# Reshaping an antibody against a legume MYB/SANT protein

An asparagine in a proline-rich loop sat at the center of the site modeled here. It belonged to a putative MYB/SANT family transcription factor from Fabaceae, possibly represented by a single domain.

Target sequence: MGWTREENRRFEDALAVHGPNDPNRWQNVANAVGGKSVEEVKRHYEILKEDVIRIECDQILPPKYRGAGINVRKIVNDQRKIGNLNFQ

Starting antibody Fv: VH: QVQLVQSGAEVKKPGASVKVSCKGSGYSFILYDIHWVRQAPGQRLEWIGEIYALSGRTKYNQKFKGRVTLTVDISASTAYMELSSLRSEDTAVYYCARLTNDIETDTNNNIWGQGTLVTVSS VL: DVVMTQSPLSLPVTPGEPASISCRSSQSLKNIDDKNFLNWYLQKPGQSPQLLIYGASLRASGVPDRFSGSGSGTDFTLKISRVEAEDVGVYYCMQSAHTPYTFGQGTKVEIK

Predicted structure:
Amino acid sequence: MGWTREENRRFEDALAVHGPNDPNRWQNVANAVGGKSVEEVKRHYEILKEDVIRIECDQILPPKYRGAGINVRKIVNDQRKIGNLNFQ
Amino acid sequence: QVQLVQSGAEVKKPGASVKVSCKGSGYSFILYDIHWVRQAPGQRLEWIGEIYALSGRTKYNQKFKGRVTLTVDISASTAYMELSSLRSEDTAVYYCARLTNDIETDTNNNIWGQGTLVTVSS
Amino acid sequence: DVVMTQSPLSLPVTPGEPASISCRSSQSLKNIDDKNFLNWYLQKPGQSPQLLIYGASLRASGVPDRFSGSGSGTDFTLKISRVEAEDVGVYYCMQSAHTPYTFGQGTKVEIK
């Protein structure tokens, strides 16, 4: 089952609230998303990490994330607003 | 290649403030916390607090709350620790560190800065 | 605060012999999935701490297999199967299950 826009929004918000050192991070993220298992949110995060690294190092958002999953352009734009990336 | 590089040693008088910088490189700065830990001479390591670079959210050891402020400059991939109202017992080496709790999927080790000696003396 | 208690605090060793360090916590270090949030560090003289073991039993990248960790809940052990001269320094356990994160007193390992 794919990820809806609303699920992705809740996922991104939950990642900001539940930091990398929360001992129950993935359960907390899964609870905030709703309708996704802990394993599904972990897998979704691994995809996000790969995309963030690609965007920071190089280049254009890979097509595999445009249609079904994480809104990586929002993540990149949020990073630009925070000032960590300059892709202009 | 993941590195944390800290600012140089500082000598301060009691009552002053110190601000230590910690520049991260070789990784996506916003995805991780930066933790601050100190070690006074002959003493155990002591956790000061953490800051999550993406949100700016902080957690502090209550021992230091009111005297410590953690901040980040995301555009510079740099975290800062400011400790105010310095006393002689604040003489210590101050470390920044990226500490991970993702024990199932994280192939990344803890990364520590080189340490910054802060000496507080009259 | 979670109190971390190490034993022994001083451990003189002969190279080639095994060494064992105990760490106890005043509260359980398990999360909801029964994972233990206990790390072991070595601080060599004049250096930053370096991670040896995380999750109570998982070796960090590049750490020799003579280092092993065990234990669960509140009782943990670091073992060195054959101590080498480069293993001298102060060993710390640290818990990251509860804020504030807390360290043990340290175990100074030295060649006798």

All structures and outcomes below came from computation, not from an assay. Numbering runs sequentially along each chain and follows no antibody scheme.

In the starting model, that asparagine, target Asn21, formed hydrogen bonds with heavy-chain Asp33, His35, Leu99 and Asn101 and light-chain Tyr101. Heavy-chain Tyr52 lay against target Pro20, while light-chain Asn31 and Phe37 met target Pro23.

Round 1. After heavy-chain p.Ser55Ile/p.Glu104Val and light-chain p.Asn31Met/p.Tyr101Thr, the antibody was predicted to hold the target far more loosely than the starting design did. No reliable pose emerged. Valine could not keep the salt bridge from heavy-chain Glu104 to target Lys42, and both replaced light-chain residues had hydrogen-bonded to the target loop's backbone, so lost polar contacts were a plausible cause.

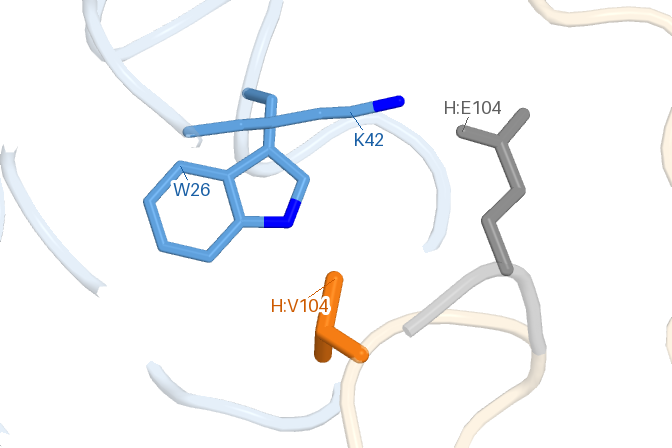
Heavy-chain p.Glu104Val is laid onto the earlier pose, with the old side chain gray, the new one orange, and target Trp26 and Lys42 blue. The close-ups each come from a single predicted structure, whose polar contacts are dashed; the text counts only contacts that most of the models share.

Round 2. Predicted affinity for the variant with heavy-chain p.Tyr32Lys/p.Glu50Val/p.Asn101Asp and light-chain p.Ser96Met fell far below that of the starting design. Heavy-chain Asn101 had bonded to the backbone of target Asn21, and aspartate lacks its amide hydrogen-bond donor. The other replaced residues had only grazed the loop, but without a dependable pose the cause stayed uncertain.

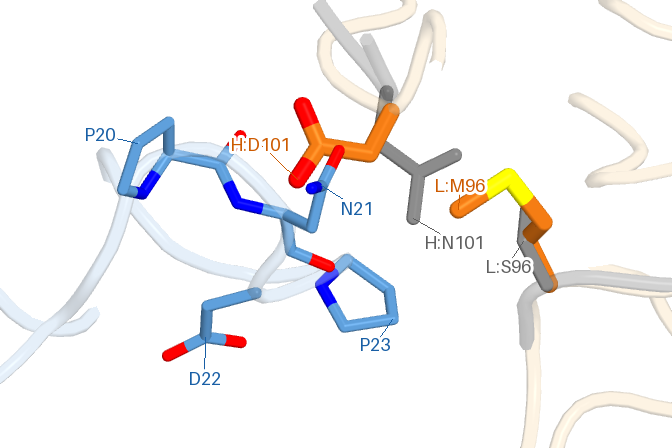
Heavy-chain p.Asn101Asp and light-chain p.Ser96Met are laid onto the earlier pose beside target Pro20 through Pro23.

Round 3. Modeling suggested that, upon heavy-chain p.Tyr32Ile/p.Thr100Leu/p.Asn101Leu/p.Asp102Trp, the starting antibody lost affinity. Hydrophobic side chains replaced polar ones around target Pro20 and Asn21, again removing the amide of heavy-chain Asn101. They may have suited this polar turn poorly, although the variant could not be placed with confidence.

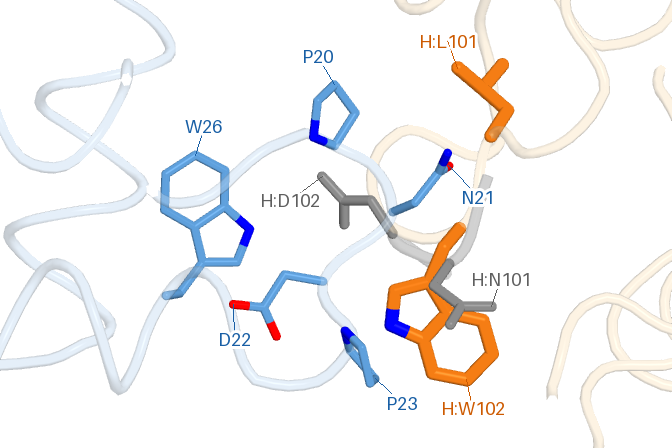
Heavy-chain p.Asn101Leu/p.Asp102Trp is shown with target Pro20 through Pro23 and Trp26.

Round 4. In silico, heavy-chain p.Asp33Ser/p.Ala53Thr/p.Asn109Asp with light-chain p.Ala97Val raised predicted affinity greatly. Light-chain Val97 packed against target Pro23, which alanine had hardly reached, giving the proline ring a nonpolar partner. Heavy-chain Ser33 gave up aspartate's hydrogen bond to target Asn21, the backbone of heavy-chain Asn101 lost its bond there too, and heavy-chain positions 53 and 109 made no lasting contact. Elsewhere, heavy-chain Tyr52, Leu54 and Ile74 gained contacts with target Leu15, Val72 and Gln79, respectively. Broader contact perhaps outweighed the lost bonds, though no single replacement could be credited. All four were carried forward in the best design so far.

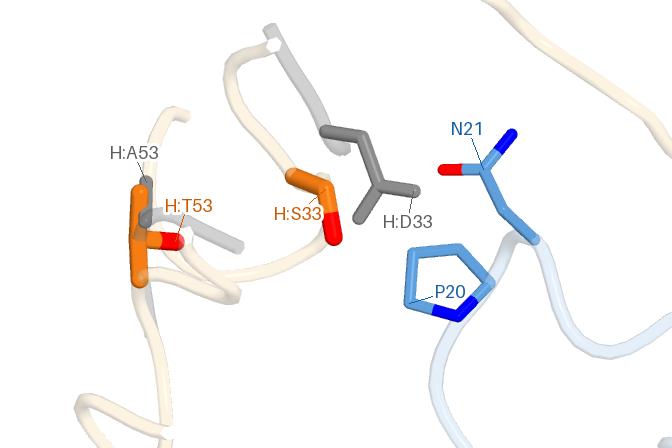
Heavy-chain p.Asp33Ser/p.Ala53Thr is shown with target Pro20 and Asn21.

Round 5. Computationally, the antibody carrying heavy-chain p.Tyr52Phe/p.Ser55Lys/p.Asn101Gly bound unfavorably compared with the best design so far. In CDR-H2, phenylalanine kept most of the ring's packing but, lacking a hydroxyl, lost the hydrogen bonds to target Leu15 and Arg25. Lysine lost serine's bond to the target Ala16 backbone, and glycine only brushed target Asn21. A new backbone bond from heavy-chain Thr100 to that asparagine apparently did not compensate.

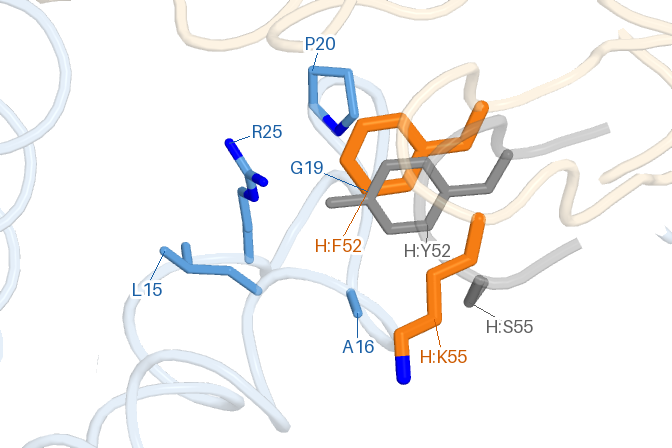
Heavy-chain p.Tyr52Phe/p.Ser55Lys is shown with target Leu15, Ala16, Gly19, Pro20 and Arg25.

Round 6. When it came to heavy-chain p.Asn110Ser and light-chain p.Leu58Ile/p.Val97Ala/p.Tyr101Phe, predicted binding got much worse. In CDR-L3, alanine lost valine's packing against target Pro23, and phenylalanine lost a faint contact with target Asn21. The other two positions stayed off the target. The pose shifted, and heavy-chain Tyr52 let go of target Leu15, suggesting that light-chain contacts helped seat the heavy chain.

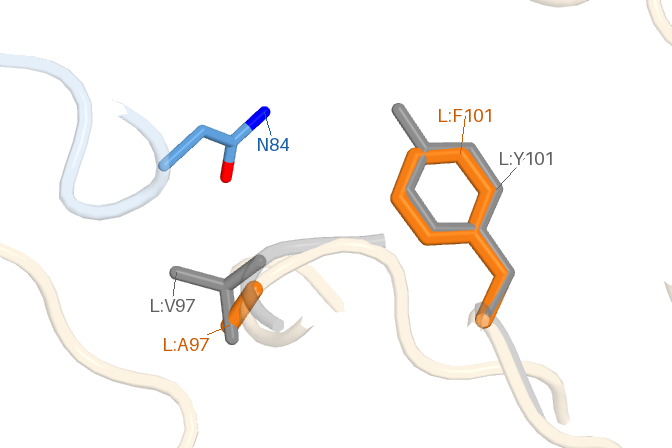
Light-chain p.Val97Ala/p.Tyr101Phe is shown with target Asn84, the old antibody laid onto the new pose.

Round 7. After heavy-chain p.Ser28Asp/p.Arg57Lys/p.Asp102Asn and light-chain p.Tyr101Phe, the modeled antibody held on far more loosely than the best design so far. Heavy-chain Ser28 had hydrogen-bonded to target Glu56, which would probably repel aspartate. In a different pose, that aspartate paired with target Arg25 and Tyr45, while heavy-chain positions 57 and 102 lost target Val17 and Trp26. A new salt bridge was thus no guarantee of improvement.

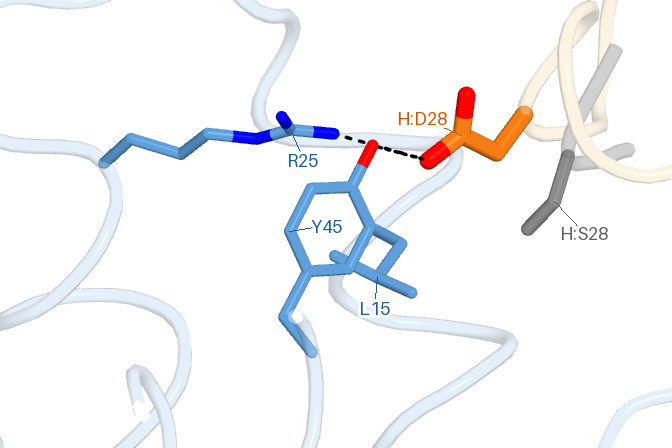
Heavy-chain p.Ser28Asp is shown with target Leu15, Arg25 and Tyr45, the old antibody laid onto the new pose.

Round 8. Predicted affinity for the variant with heavy-chain p.Ile103Leu/p.Thr105Ser and light-chain p.Asn36Ser went up. Heavy-chain Thr105 had just grazed target Glu46, and none of the new side chains in CDR-H3 or CDR-L1 touched the target consistently, so contacts did not explain the gain. All three replacements were kept in the best design so far.

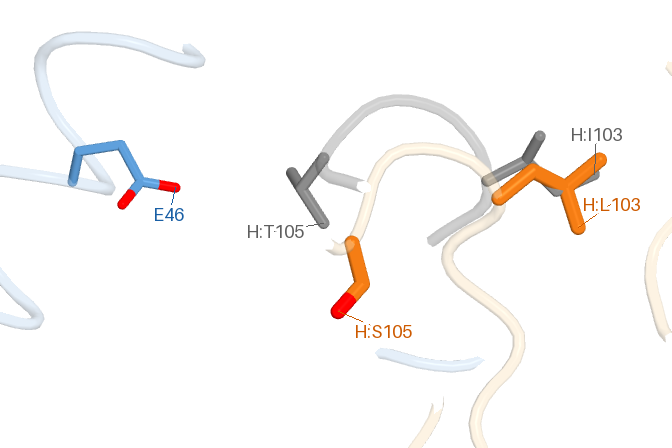
Heavy-chain p.Ile103Leu/p.Thr105Ser is shown with target Glu46.

Round 9. Modeling suggested that, upon heavy-chain p.Leu31Arg/p.Ser33Thr/p.Leu54Asn and light-chain p.Val97Ile, the antibody lost a great deal of affinity. Heavy-chain Leu31 had rested on target Lys49 and Val52, and heavy-chain Leu54 on target Ala16, Ile70 and Val72. Arginine beside a lysine and an amide in a nonpolar patch were likely mismatches, though no trustworthy pose was available to check.

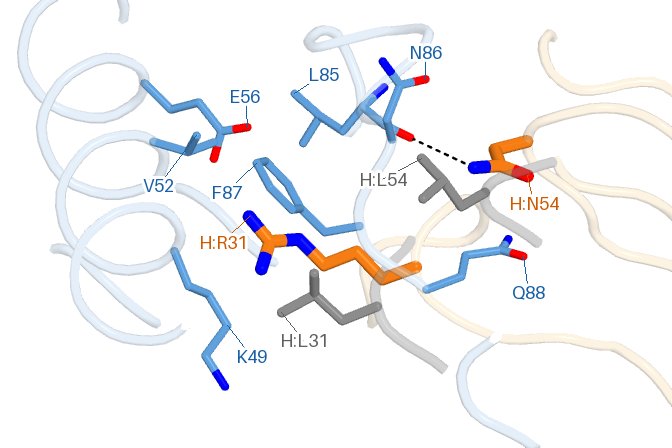
Heavy-chain p.Leu31Arg/p.Leu54Asn is shown with target Lys49, Val52, Glu56 and Leu85 through Gln88.

Round 10. In silico, heavy-chain p.Arg57Lys/p.Thr100Asn with light-chain p.Leu58Ile/p.Val97Ala lowered expected affinity. Lysine traded arginine's packing against target Val17 for a hydrogen bond to its backbone, and alanine scarcely reached target Pro23. Contacts at the other two positions were unchanged, so reduced packing was a reasonable explanation.

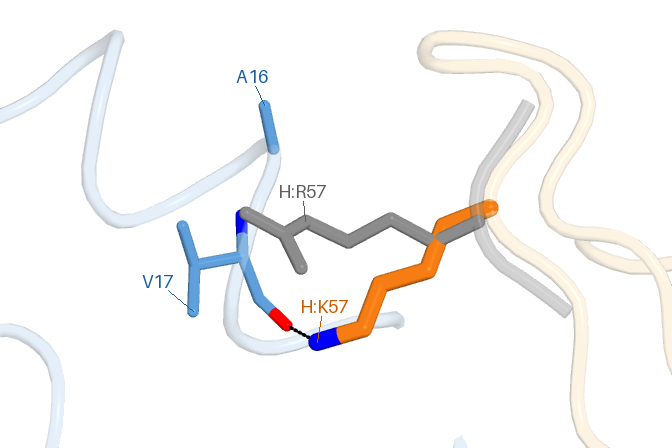
Heavy-chain p.Arg57Lys is shown with target Ala16 and Val17.

Round 11. Computationally, the antibody carrying heavy-chain p.Arg57Lys/p.Ser105Thr and light-chain p.Lys35Asn/p.Val97Ala bound much less favorably than the best design so far. The pose moved, taking heavy-chain position 57 from target Val17 to the backbone of target Glu56. Light-chain Ala97 lost target Pro23, and heavy-chain Leu31, His35 and Leu54 lost packing too. Two replacements were shared with round 10, and the others touched nothing steadily, leaving the larger drop unexplained by their own contacts.

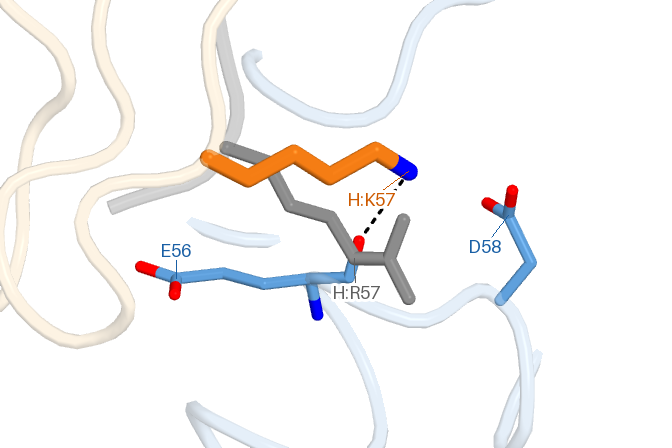
Heavy-chain p.Arg57Lys is shown with target Glu56 and Asp58, the old antibody laid onto the new pose.

Round 12. When it came to heavy-chain p.Ser28Asp/p.Asn101Ser and light-chain p.Val97Thr, modeled binding got far worse. As in round 7, the antibody adopted another pose, with aspartate facing target Arg25 instead of Glu56, consistent with charge repulsion. Heavy-chain Ser101 and light-chain Thr97 kept none of the earlier contacts with target Asn21 and Pro23.

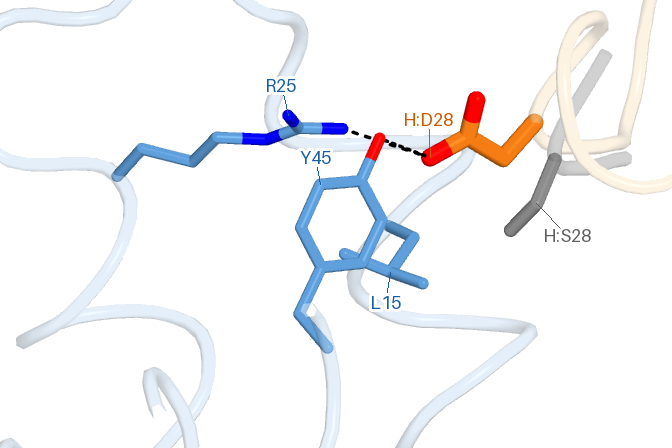
Heavy-chain p.Ser28Asp is shown with target Leu15, Arg25 and Tyr45, the old antibody laid onto the new pose.

Round 13. After heavy-chain p.Ser28Asn/p.Tyr52Leu/p.Arg57Leu and light-chain p.Asn31Tyr, the predicted hold was much looser than that of the best design so far. The antibody docked differently: the new leucines met target Glu56, Cys57 and Ile70, and light-chain position 31 left target Pro23 for Arg66. Removing hydrogen-bonding side chains from both flanks of the target loop may have released it.

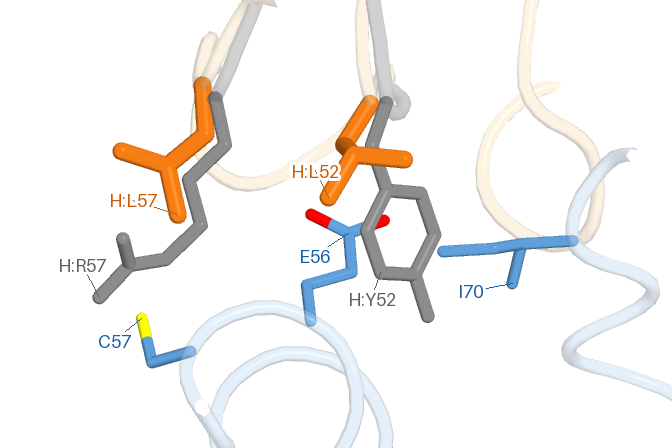
Heavy-chain p.Tyr52Leu/p.Arg57Leu is shown with target Glu56, Cys57 and Ile70, the old antibody laid onto the new pose.

Round 14. Predicted affinity for the heavy-chain p.Leu31Phe/p.Leu99Ile/p.Asn101Leu variant went down sharply. In a shifted pose, phenylalanine touched target Val52 but not Lys49, and both CDR-H3 positions lost their hydrogen bonds with target Asn21. Heavy-chain Leu99 had bonded through its backbone, a reminder that side-chain replacements can disturb backbone contacts too.

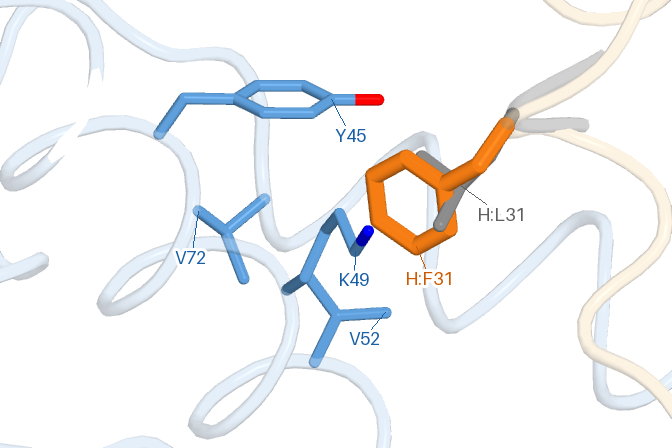
Heavy-chain p.Leu31Phe is shown with target Tyr45, Lys49, Val52 and Val72.

Round 15. Modeling suggested that, upon heavy-chain p.Leu31Phe/p.Tyr52Asn/p.Arg57Lys, affinity dropped steeply. Phenylalanine this time kept leucine's contacts and added target Tyr45. However, asparagine reproduced neither tyrosine's packing nor its bonds to target Leu15 and Arg25, and lysine only skimmed target Val17. These CDR-H2 losses probably outweighed the extra contact.

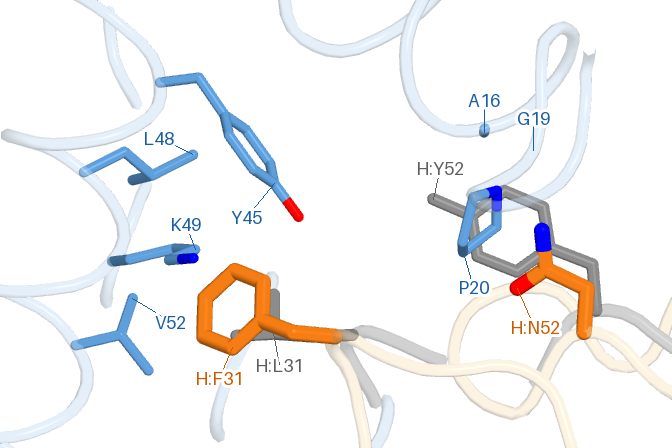
Heavy-chain p.Leu31Phe/p.Tyr52Asn is shown with target Ala16, Pro20, Tyr45, Lys49 and Val52.

Round 16. In silico, heavy-chain p.Ser28Leu/p.Arg57Tyr/p.Asn101Phe/p.Glu104Asp greatly lowered predicted affinity. Leucine and phenylalanine had no polar groups for target Glu56 and Asn21, and aspartate may have been too short to keep the salt bridge with target Lys42. The pose was too uncertain to confirm either idea.

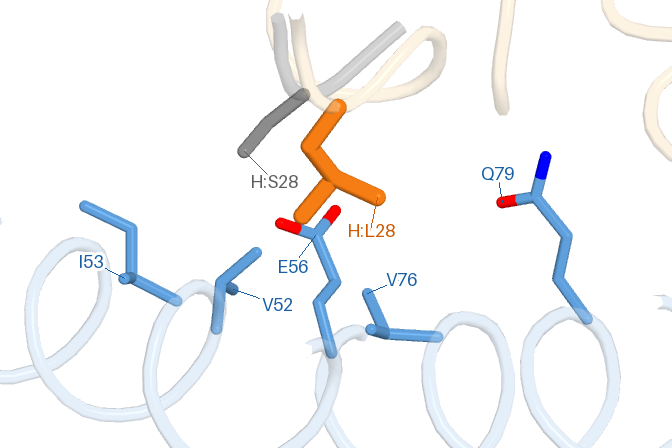
Heavy-chain p.Ser28Leu is laid onto the earlier pose beside target Val52, Ile53, Glu56, Val76 and Gln79.

The best design overall came from round 8, combining heavy-chain p.Asp33Ser/p.Ala53Thr/p.Ile103Leu/p.Thr105Ser/p.Asn109Asp with light-chain p.Asn36Ser/p.Ala97Val. It was predicted to bind far better than the start, with moderate confidence in its modeled interface.

Final sequence: VH: QVQLVQSGAEVKKPGASVKVSCKGSGYSFILYSIHWVRQAPGQRLEWIGEIYTLSGRTKYNQKFKGRVTLTVDISASTAYMELSSLRSEDTAVYYCARLTNDLESDTNDNIWGQGTLVTVSS VL: DVVMTQSPLSLPVTPGEPASISCRSSQSLKNIDDKSFLNWYLQKPGQSPQLLIYGASLRASGVPDRFSGSGSGTDFTLKISRVEAEDVGVYYCMQSVHTPYTFGQGTKVEIK

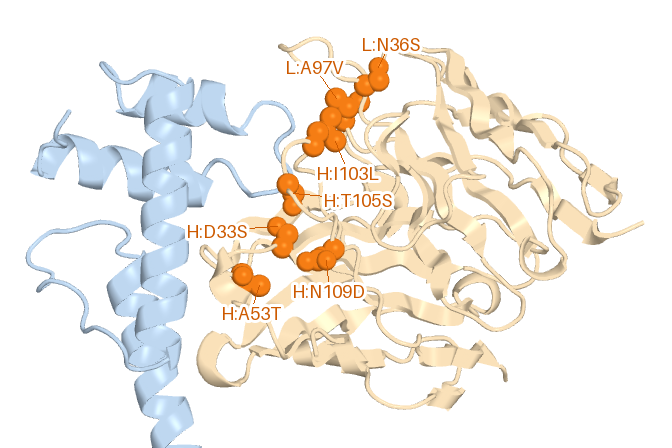
The whole final complex shows the target in pale blue, the antibody in pale orange, and side chains that differ from the start as orange spheres.

The predictions favored an antibody that surrounded the target loop with hydrogen bonds and close packing. Target Asn21 was held by polar heavy-chain His35 and Asn101 and the backbone of heavy-chain Leu99, and target Pro23 by light-chain Asn31, Phe37 and Val97. Heavy-chain Tyr52 supplied both a ring for target Pro20 and a hydroxyl for target Leu15 and Arg25, with heavy-chain Ser55 and Arg57 alongside on target Ala16 and Val17. Farther out, the models favored aliphatic heavy-chain Ile30, Leu31 and Leu54 against the helices, a small neutral heavy-chain Ser28 at target Glu56, and acidic heavy-chain Glu104 at target Lys42.

The predictions disfavored variants that put an acid at heavy-chain position 28, replaced heavy-chain Tyr52, Arg57 or Asn101, or exchanged light-chain Val97 for even a similar residue. Because replacements always came in groups, each of these preferences remained an inference.